Biochemist: How does a small protein grip a surface where arginine and lysine side chains lie among hydrophobic ones, and helices give way to loops? That is the problem at this site on RimI, the ribosomal protein S18 acetylase from Bacillota.

The target sequence is: MDKKMIEIRDCDNYEAAKELILEYSKMKGAEECFKSLDKELADLEVFYQGGALLLGYEGENPVATIAIRRIDDQVAEAKRLYIKPEYRGRGYARHMLHALLDQSRKLGFTEVRFTTKPKVMSIGYALYKRMGFEELENKEGTVWMRMELYKRRHL

The starting minibinder, 66 residues long, is: MTKEERFEAILNFAEKEGGQKLDVENLEEFREDVKIILKVNGMKPLTDEELDELYELYLERKREAQ

Structure prediction before any mutation:
């Protein structure tokens, strides 16, 4: 059985990225995450300056986004992980997260953070835990997750 | 609720929660993820044997969806 592949690279098509982010913003339960959507969509390149916006392609079809927003010189925030519904269940979420971690390292960050709500997004939460993200804090069901990008392997 | 009904409920839940789909490559990942999902949602845990049986059903459903 042939496995379809996703190719992930720095955004080279901001129109497609805007469409995917807009599609994500219309998902049930996503409204709180997009309070400044107009500002973000006005200029995606400026909005993610100091970080990165990545697109995932299946063939020539842009099907996924993920973004790195700079918090400071050491800490990046992961944002906008979205995969079009028709392309879910194919391993792409893990691949997008790995690409984000790799790009965060290349940009010089030592830590990635993001928020999630485990009781609403428990499938994603399980994936994050399996990938090695740890809980920093839990406030009223919203959890900050973090990963150290340069963990010392025991030598 | 029978074991089979529980299995179907878990798989339907895993396929539809918040627009996400379960995405694992092997049994170890499946066990780890399902244990977390059950715990977070306050659902009765499965034994390792039940998880292995559920994984076979998951694979069958994934093949049928292609």
């Amino acid at each position: 059985m042939d496995k379809k592949m996703i190719e992930i690279r720095d955004c080279d098509n901001y129109e497609a990225a805007k469409e995917l982010i807009l599609e994500y913003s219309k998902m049930k339960g996503a409204e709180e995450c997009f309070k400044s959507l107009d500002k973000e969509l006005a200029d995606l390149e400026v909005f993610y300056q100091g970080g990165a916006l990545l697109l995932g392609y299946e063939g020539e079809n842009p099907v996924a986004t993920i973004a790195i927003r700079r918090i400071d010189d050491q800490v990046a925030e992961a944002k906008r992980l979205y995969i079009k519904p028709e392309y879910r269940g194919r391993g792409y979420a893990r691949h997008m997260l790995h690409a984000l971690l790799d790009q965060s390292r290349k940009l010089g960050f030592t830590e990635v953070r993001f928020t999630t709500k485990p009781k609403v997004m428990s499938i994603g939460y399980a994936l994050y835990k399996r990938m090695g993200f740890e809980e920093l804090e839990n406030k009223e069901g919203t959890v900050w997750m973090r990963m150290e990008l340069y963990k010392r392997r025991h030598l | 609720m029978t074991k089979e009904e529980r299995f179907e409920a878990i798989l339907n839940f895993a396929e539809k929660e918040g627009g996400q789909k379960l995405d694992v490559e092997n049994l170890e990942e499946f066990r780890e993820d399902v244990k977390i999902i059950l715990k977070v949602n306050g659902m009765k845990p499965l034994t390792d044997e039940e998880l292995d049986e559920l994984y076979e059903l998951y694979l069958e459903r994934k093949r049928e969806a292609q």

Structural biologist: The binder meets the site mainly with its second helix and the loop before it. All the structures and outcomes we discuss are computed predictions, and none is a measurement. Each variant carries substitutions in the binder and is compared with the parent, the best design up to that point.

Biochemist: What does p.Glu25Asp do?

Structural biologist: Predicted affinity is about the same. In the binder's loop, Glu25 lies against target Arg94 and forms a salt bridge with it. The shorter aspartate gives up the packing but keeps the charge pair, and binder Asp23 also pairs with that arginine. The parent stays.

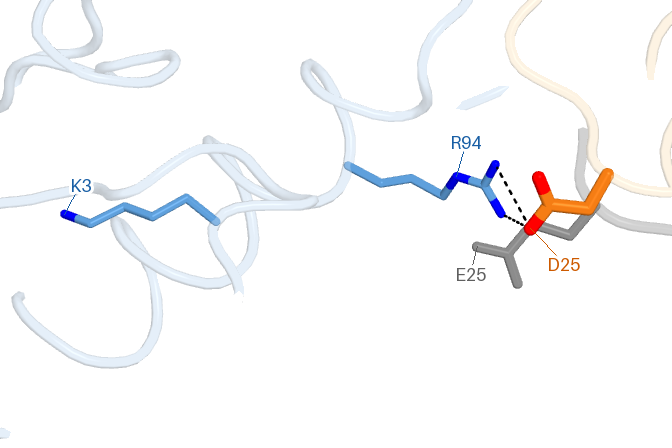
The p.Glu25Asp substitution is shown with target Lys3 and Arg94, the old side chain in gray, the new one in orange and target residues in blue. Throughout, dashed lines are the polar contacts of just the one model drawn; the description keeps to bonds found in a majority of the models.

Biochemist: And p.Asp33Gly?

Structural biologist: That brings a large predicted loss. From the second helix, Asp33 contacts target Ala126 and Arg130 and forms a salt bridge with the arginine. Glycine removes the side chain and tends to loosen helices, and either effect could matter. The variant has no reliable placement on the target.

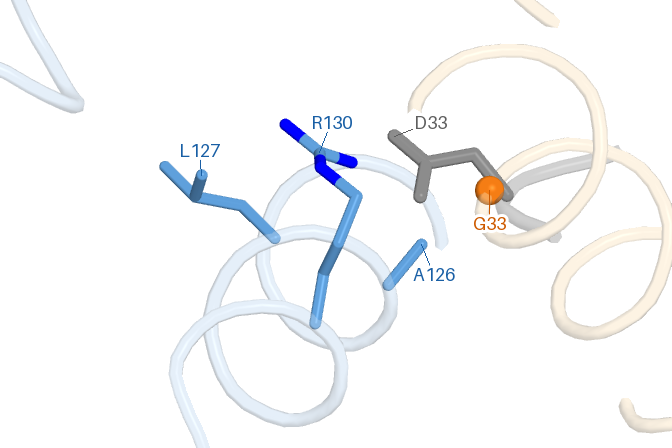
The p.Asp33Gly substitution is shown with target Ala126, Leu127 and Arg130.

Biochemist: How does p.Glu17Asp/p.Gly19Asp/p.Glu32Arg fare?

Structural biologist: It is predicted to bind much more weakly. In the loop, Glu17 hydrogen bonds to target Ser122 and touches Met121, whereas the shorter Asp17 makes no lasting contact. Asp19 keeps the backbone hydrogen bond to target Arg88. On the second helix, Arg32 still rests against target Arg130, but now brings like charges together. Lost reach and repulsion are both plausible causes, though their shares cannot be separated.

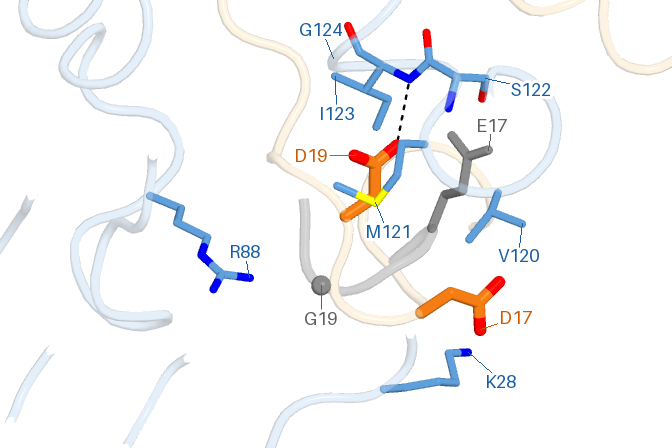
The p.Gly19Asp and p.Glu17Asp substitutions are shown with target residues including Arg88, Met121 and Ser122.

Biochemist: What about p.Val40Ala?

Structural biologist: The prediction hardly moves. Val40, on the second helix, sits against target Pro118, Lys119 and Tyr125. Alanine still reaches the proline and tyrosine, so a smaller nonpolar group seems sufficient. The parent keeps valine.

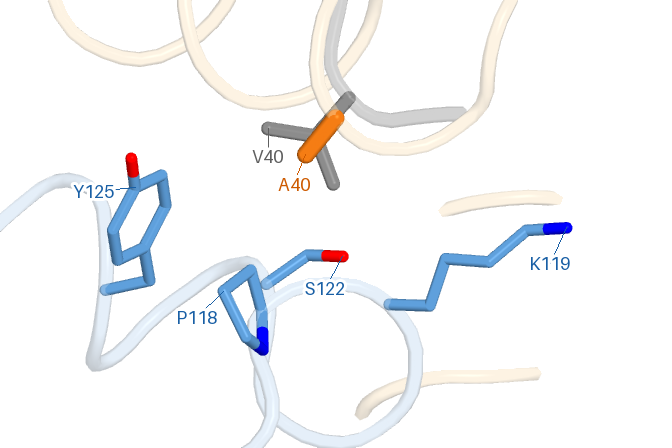
The p.Val40Ala substitution is shown with target Pro118, Lys119, Ser122 and Tyr125.

Biochemist: What happens with p.Glu29Ala?

Structural biologist: Predicted affinity is essentially unchanged. Glu29, in the second helix, forms salt bridges with target Arg94 and Arg130, and alanine retains only the packing against Arg130. Binder Glu25 and Asp33 also pair with these arginines, which may make this charge dispensable. The substitution is not kept.

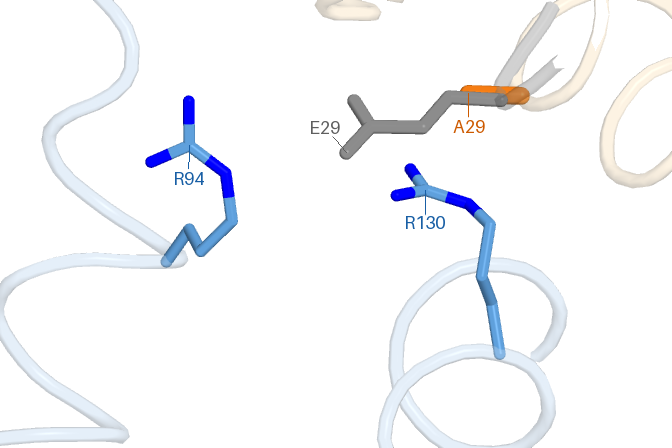
The p.Glu29Ala substitution is shown with target Arg94 and Arg130.

Biochemist: And p.Phe13Leu/p.Glu25Asp/p.Ile37Gln together?

Structural biologist: The modelled interface deteriorates sharply, leaving no dependable bound arrangement to inspect. In the parent, Ile37 of the second helix lies against target Ser122, Ile123 and Ala126, a largely nonpolar patch that may suit glutamine poorly. Phe13, in the first helix, has no consistent target contact but could support the fold. Asp25 is tolerated alone, so suspicion falls on the other substitutions or the combination.

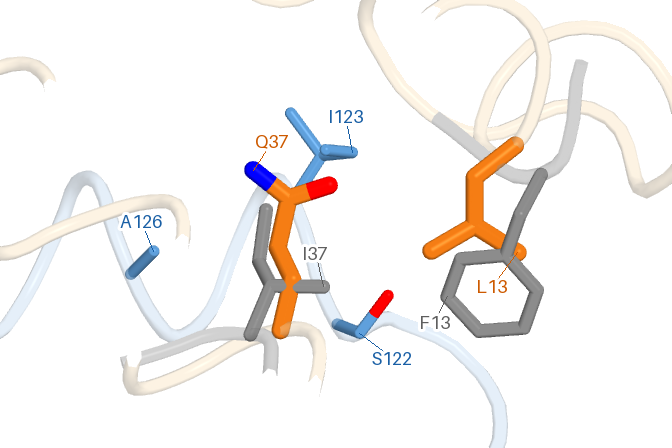
The p.Ile37Gln and p.Phe13Leu substitutions are shown with target Ser122, Ile123 and Ala126.

Biochemist: What comes of p.Lys21Gln?

Structural biologist: There is no clear predicted gain or loss. Lys21 in the loop lies along target Arg88 and Gly89, while glutamine only grazes them and Ile123. Neither the positive charge nor the closer packing appears essential, and the parent stands.

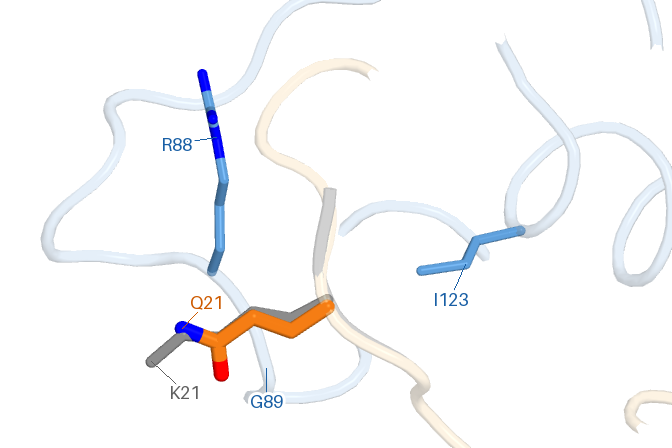
The p.Lys21Gln substitution is shown with target Arg88, Gly89 and Ile123.

Biochemist: How about p.Leu22Trp?

Structural biologist: Predicted affinity is much lower. Leu22 only brushes target Gly89 and Ile123. Tryptophan does settle against Ile123, but binder Gln20 loses its packing with target Met121 and Ile123, and binder Asp23 loses its packing with target Gly89. The bulky ring probably displaces the surrounding loop.

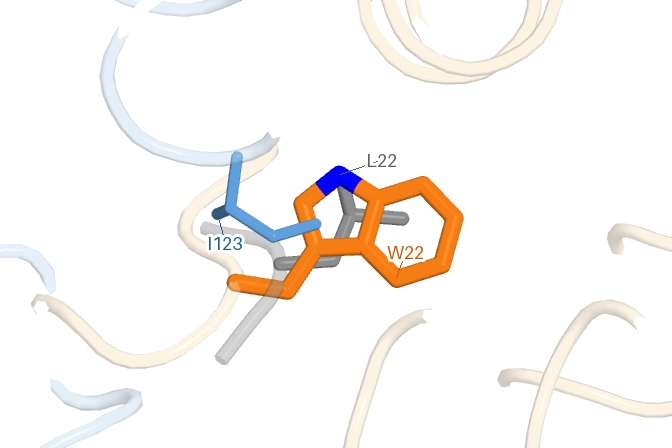
The p.Leu22Trp substitution is shown with target Ile123.

Biochemist: What does p.Ala14Leu give?

Structural biologist: A predicted gain, so this becomes the parent. Position 14 is in the first helix, and both side chains only skim target Ile123, so direct contact explains little. The difference appears at binder Asp23, which leaves target Gly89 and Gly91, touches Leu127, and gains a salt bridge and a hydrogen bond with Arg94. Leucine may help by changing how the loop sits.

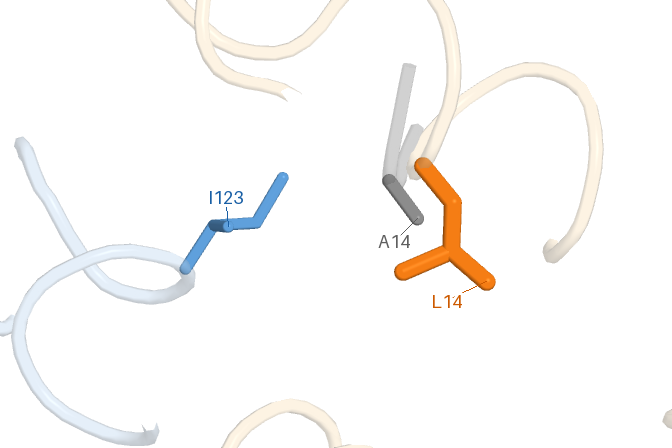
The p.Ala14Leu substitution is shown with target Ile123.

Biochemist: On that parent, what about p.Glu17Val/p.Glu32Asp/p.Asn41Leu?

Structural biologist: It is predicted to bind more weakly. Glu17 now lies against target Val120 and Ile123, and valine keeps only Ile123. Asp32 scarcely reaches target Arg130, where glutamate rests against it. On the second helix, Leu41 exchanges asparagine's hydrogen bond to target Ser122 for contact with Lys119. Each gives something up, and none can be singled out.

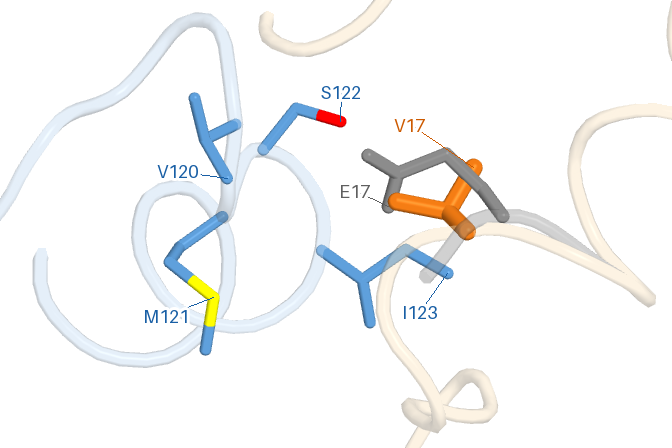
The p.Glu17Val substitution is shown with target Val120, Met121, Ser122 and Ile123.

Biochemist: And p.Phe13Ile?

Structural biologist: Predicted affinity stays level. Phenylalanine just grazes target Ser122, and isoleucine is similarly marginal against Ser122 and Ile123. The aromatic ring seems unnecessary for this interface, but the parent retains it.

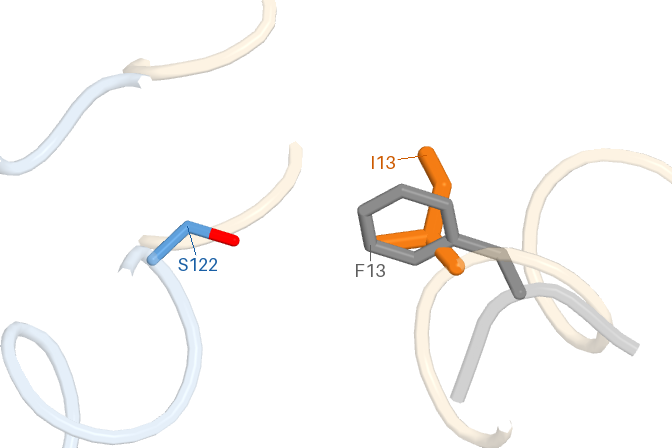
The p.Phe13Ile substitution is shown with target Ser122.

Biochemist: What is the effect of p.Gly18Pro?

Structural biologist: The modelled interface improves, and proline is carried forward. Gly18 lightly touches target Met27, and proline has equally faint contacts with Lys28, Val120 and Met121. Elsewhere, binder Gln20 trades its packing on target Met121 and Ile123 for a hydrogen bond to Tyr128, and Lys62 in the binder's third helix hydrogen bonds to the backbone of target Gly89. Proline restricts the backbone, so it may hold the loop in a favorable shape.

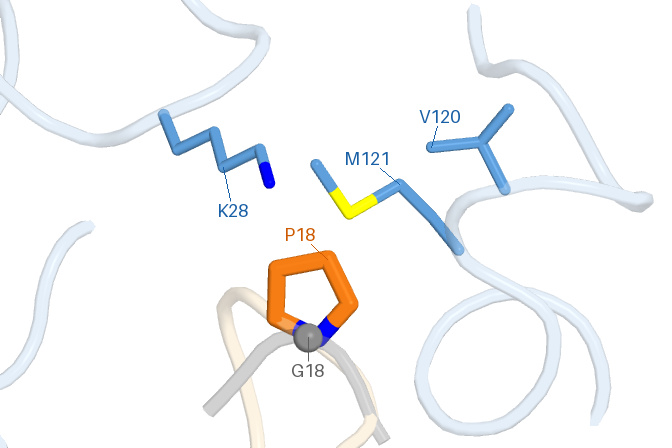
The p.Gly18Pro substitution is shown with target Lys28, Val120 and Met121.

Biochemist: Does p.Lys35Arg change anything?

Structural biologist: Not appreciably, in the prediction. Position 35 belongs to the second helix, but neither side chain engages the target consistently, and the charge is conserved. Lysine stays.

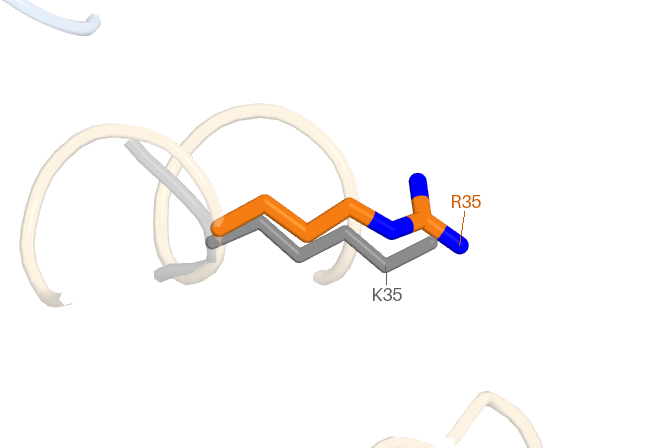
The p.Lys35Arg substitution is shown, with no target residue near enough to draw.

Biochemist: And p.Leu38Met?

Structural biologist: It is predicted to bind about as tightly as the parent. This exchanges similar hydrophobic side chains in the same helix, and neither has a stable contact with the target. Leucine is retained.

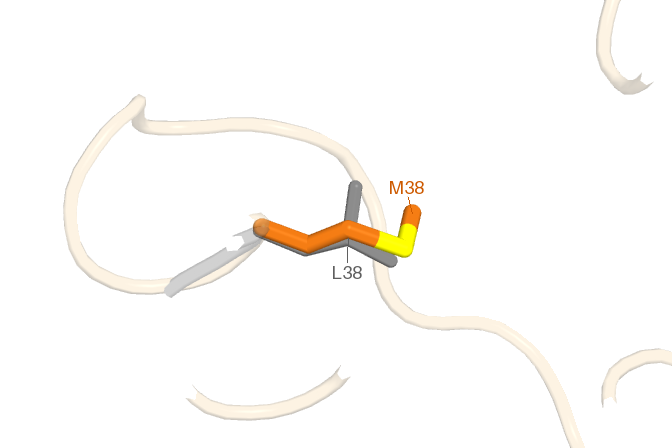
The p.Leu38Met substitution is shown, with no target residue within drawing range.

Biochemist: What about p.Glu17Met/p.Gln20Leu/p.Glu32Tyr?

Structural biologist: Predicted affinity is higher, making this the new parent. Met17 gives up glutamate's hydrogen bonds to target Ser122 and Ile123 but still lies against both. Leu20 replaces the hydrogen bond to target Tyr128 with packing against Ala93. Tyr32 keeps the contact with target Arg130 and extends to Lys129, which binder Ile36 now touches too. Nonpolar groups cost less to strip of water, and an aromatic ring can lie along basic side chains. Those are plausible reasons, but the gain belongs to the set.

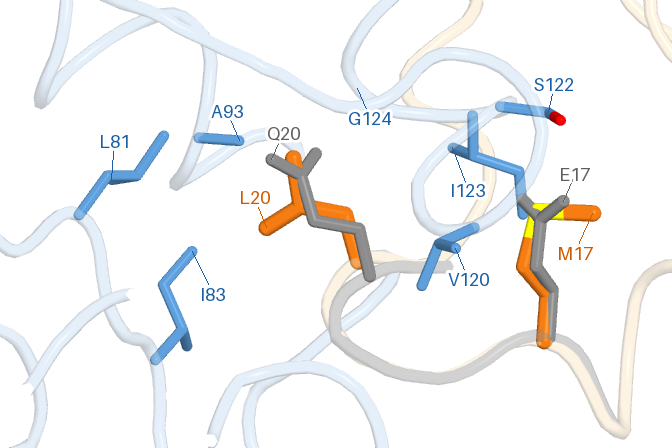
The p.Gln20Leu and p.Glu17Met substitutions are shown with target residues including Ala93, Ser122 and Ile123.

Biochemist: How does p.Pro18Thr turn out?

Structural biologist: The predicted loss is large. Threonine packs against target Ile123, where proline only skims Lys28, Val120 and Met121. However, binder Gly19 loses its backbone hydrogen bond to target Arg88, and binder Leu14 and Leu20 come away from target Ile123 and Ala93, respectively. This supports the idea that position 18 matters through loop shape more than direct contact.

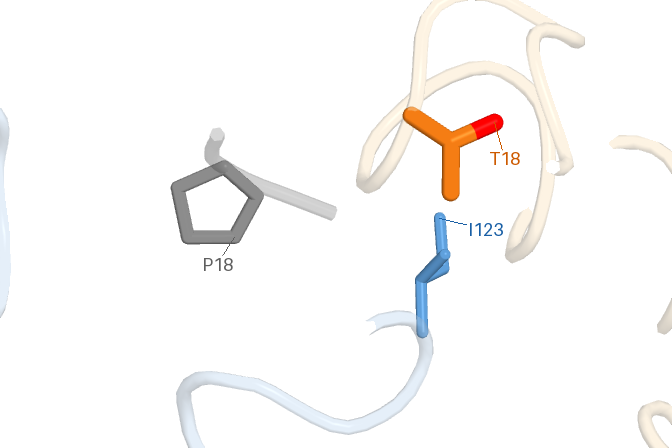
The p.Pro18Thr substitution is shown with target Ile123, the old binder laid onto the new pose.

Biochemist: What does p.Asp23Glu do?

Structural biologist: Predicted affinity is comparable. Asp23 forms a salt bridge and hydrogen bonds with target Arg94. The longer glutamate loses that salt bridge but hydrogen bonds to the backbone of target Tyr92, Ala93 and Arg94. The exchange appears roughly even, and aspartate stays.

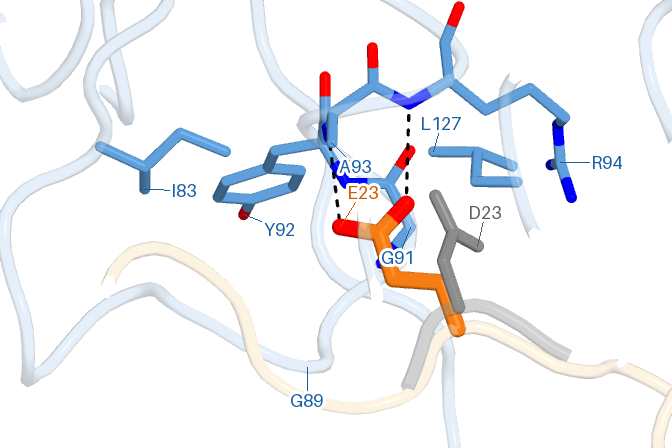
The p.Asp23Glu substitution is shown with target residues including Gly91, Tyr92, Ala93 and Arg94.

Biochemist: And p.Met17Glu/p.Leu20Glu/p.Ile36Thr?

Structural biologist: The modelled interface deteriorates. Glu17 recovers hydrogen bonds to target Ser122, while Glu20 places a charge against nonpolar target Ala93 and Ile123. Thr36, on the second helix, keeps isoleucine's contacts with target Tyr125 and Ala126 but misses Lys129. Binder Lys62 also loses its hydrogen bond to target Gly89. Added polarity in hydrophobic surroundings may be the cost, though no single substitution is isolated.

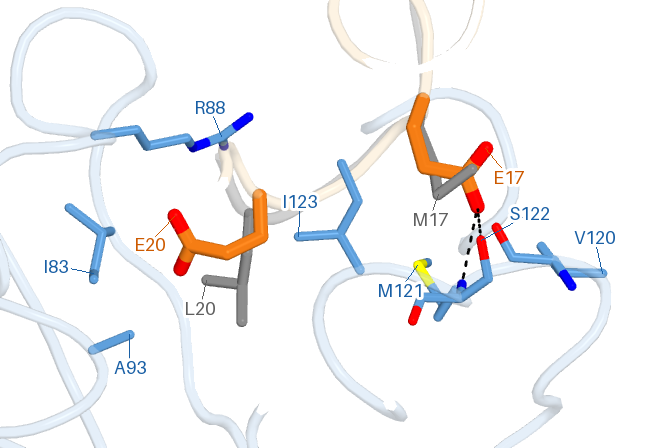
The p.Leu20Glu and p.Met17Glu substitutions are shown with target residues including Ala93, Ser122 and Ile123.

Biochemist: What happens with p.Glu29Met?

Structural biologist: It is predicted to bind far more weakly, and no trustworthy bound structure emerges. Methionine cannot form glutamate's salt bridges with target Arg94 and Arg130, but neither can alanine, which is tolerated in the starting design. Perhaps a long nonpolar chain fits badly between the arginines, or this parent depends more on the charge. The contacts do not settle it.

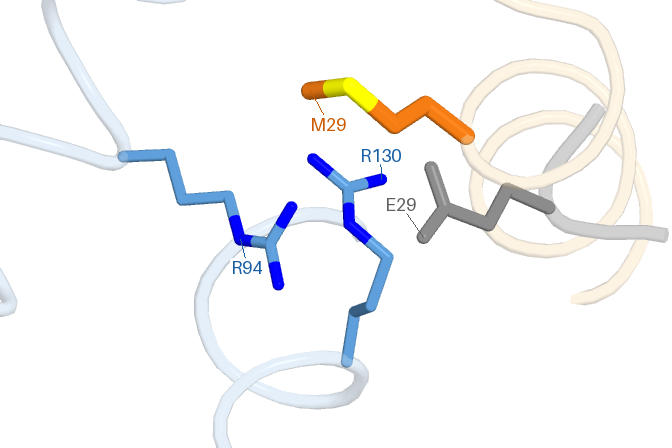
The p.Glu29Met substitution is shown with target Arg94 and Arg130.

Biochemist: Which design is best overall?

Structural biologist: The one carrying p.Ala14Leu/p.Glu17Met/p.Gly18Pro/p.Gln20Leu/p.Glu32Tyr. Its predicted affinity is far higher than that of the starting design, and its interface is modelled with confidence.

Its sequence is: MTKEERFEAILNFLEKMPGLKLDVENLEEFRYDVKIILKVNGMKPLTDEELDELYELYLERKREAQ

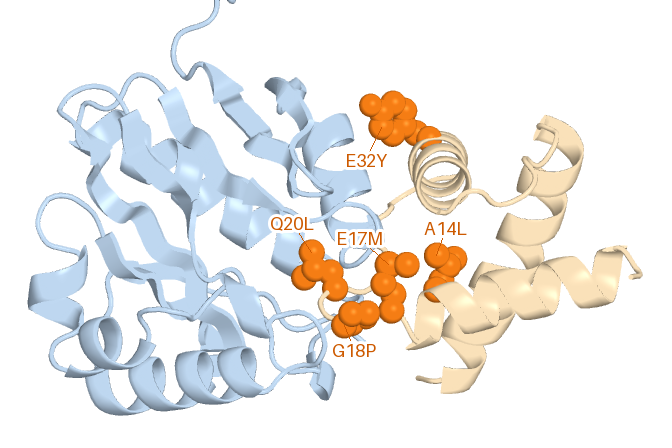
The whole final complex is shown with the target in pale blue, the binder in pale orange and the side chains that differ from the start as orange spheres.

Biochemist: So what does this target want from a binder?

Structural biologist: The predictions favor acidic groups facing target Arg94 and Arg130, with nonpolar packing alongside. Binder Asp33 has the strongest case for being kept. Positions 23 and 25 accept either acidic residue, and position 29 is safest as glutamate, although alanine is tolerated in the starting design.

On the second helix, binder Ile36, Ile37 and a small nonpolar residue at 40 cover the target surface around Pro118, Ile123, Tyr125 and Ala126, while binder Asn41 hydrogen bonds to target Ser122. Leu14 and Pro18 are each favored, probably for positioning the loop that contacts target Arg88 and Ala93. Met17, Leu20 and Tyr32 are favored as a group.

The predictions argue against glycine at binder position 33, tryptophan at 22, threonine at 18 and methionine at 29. With less certainty, because the evidence comes from combined substitutions, they also discourage a positive charge at 32, shorter side chains at 17, removal of Asn41, and polar replacements for the hydrophobic residues at 20, 36 and 37.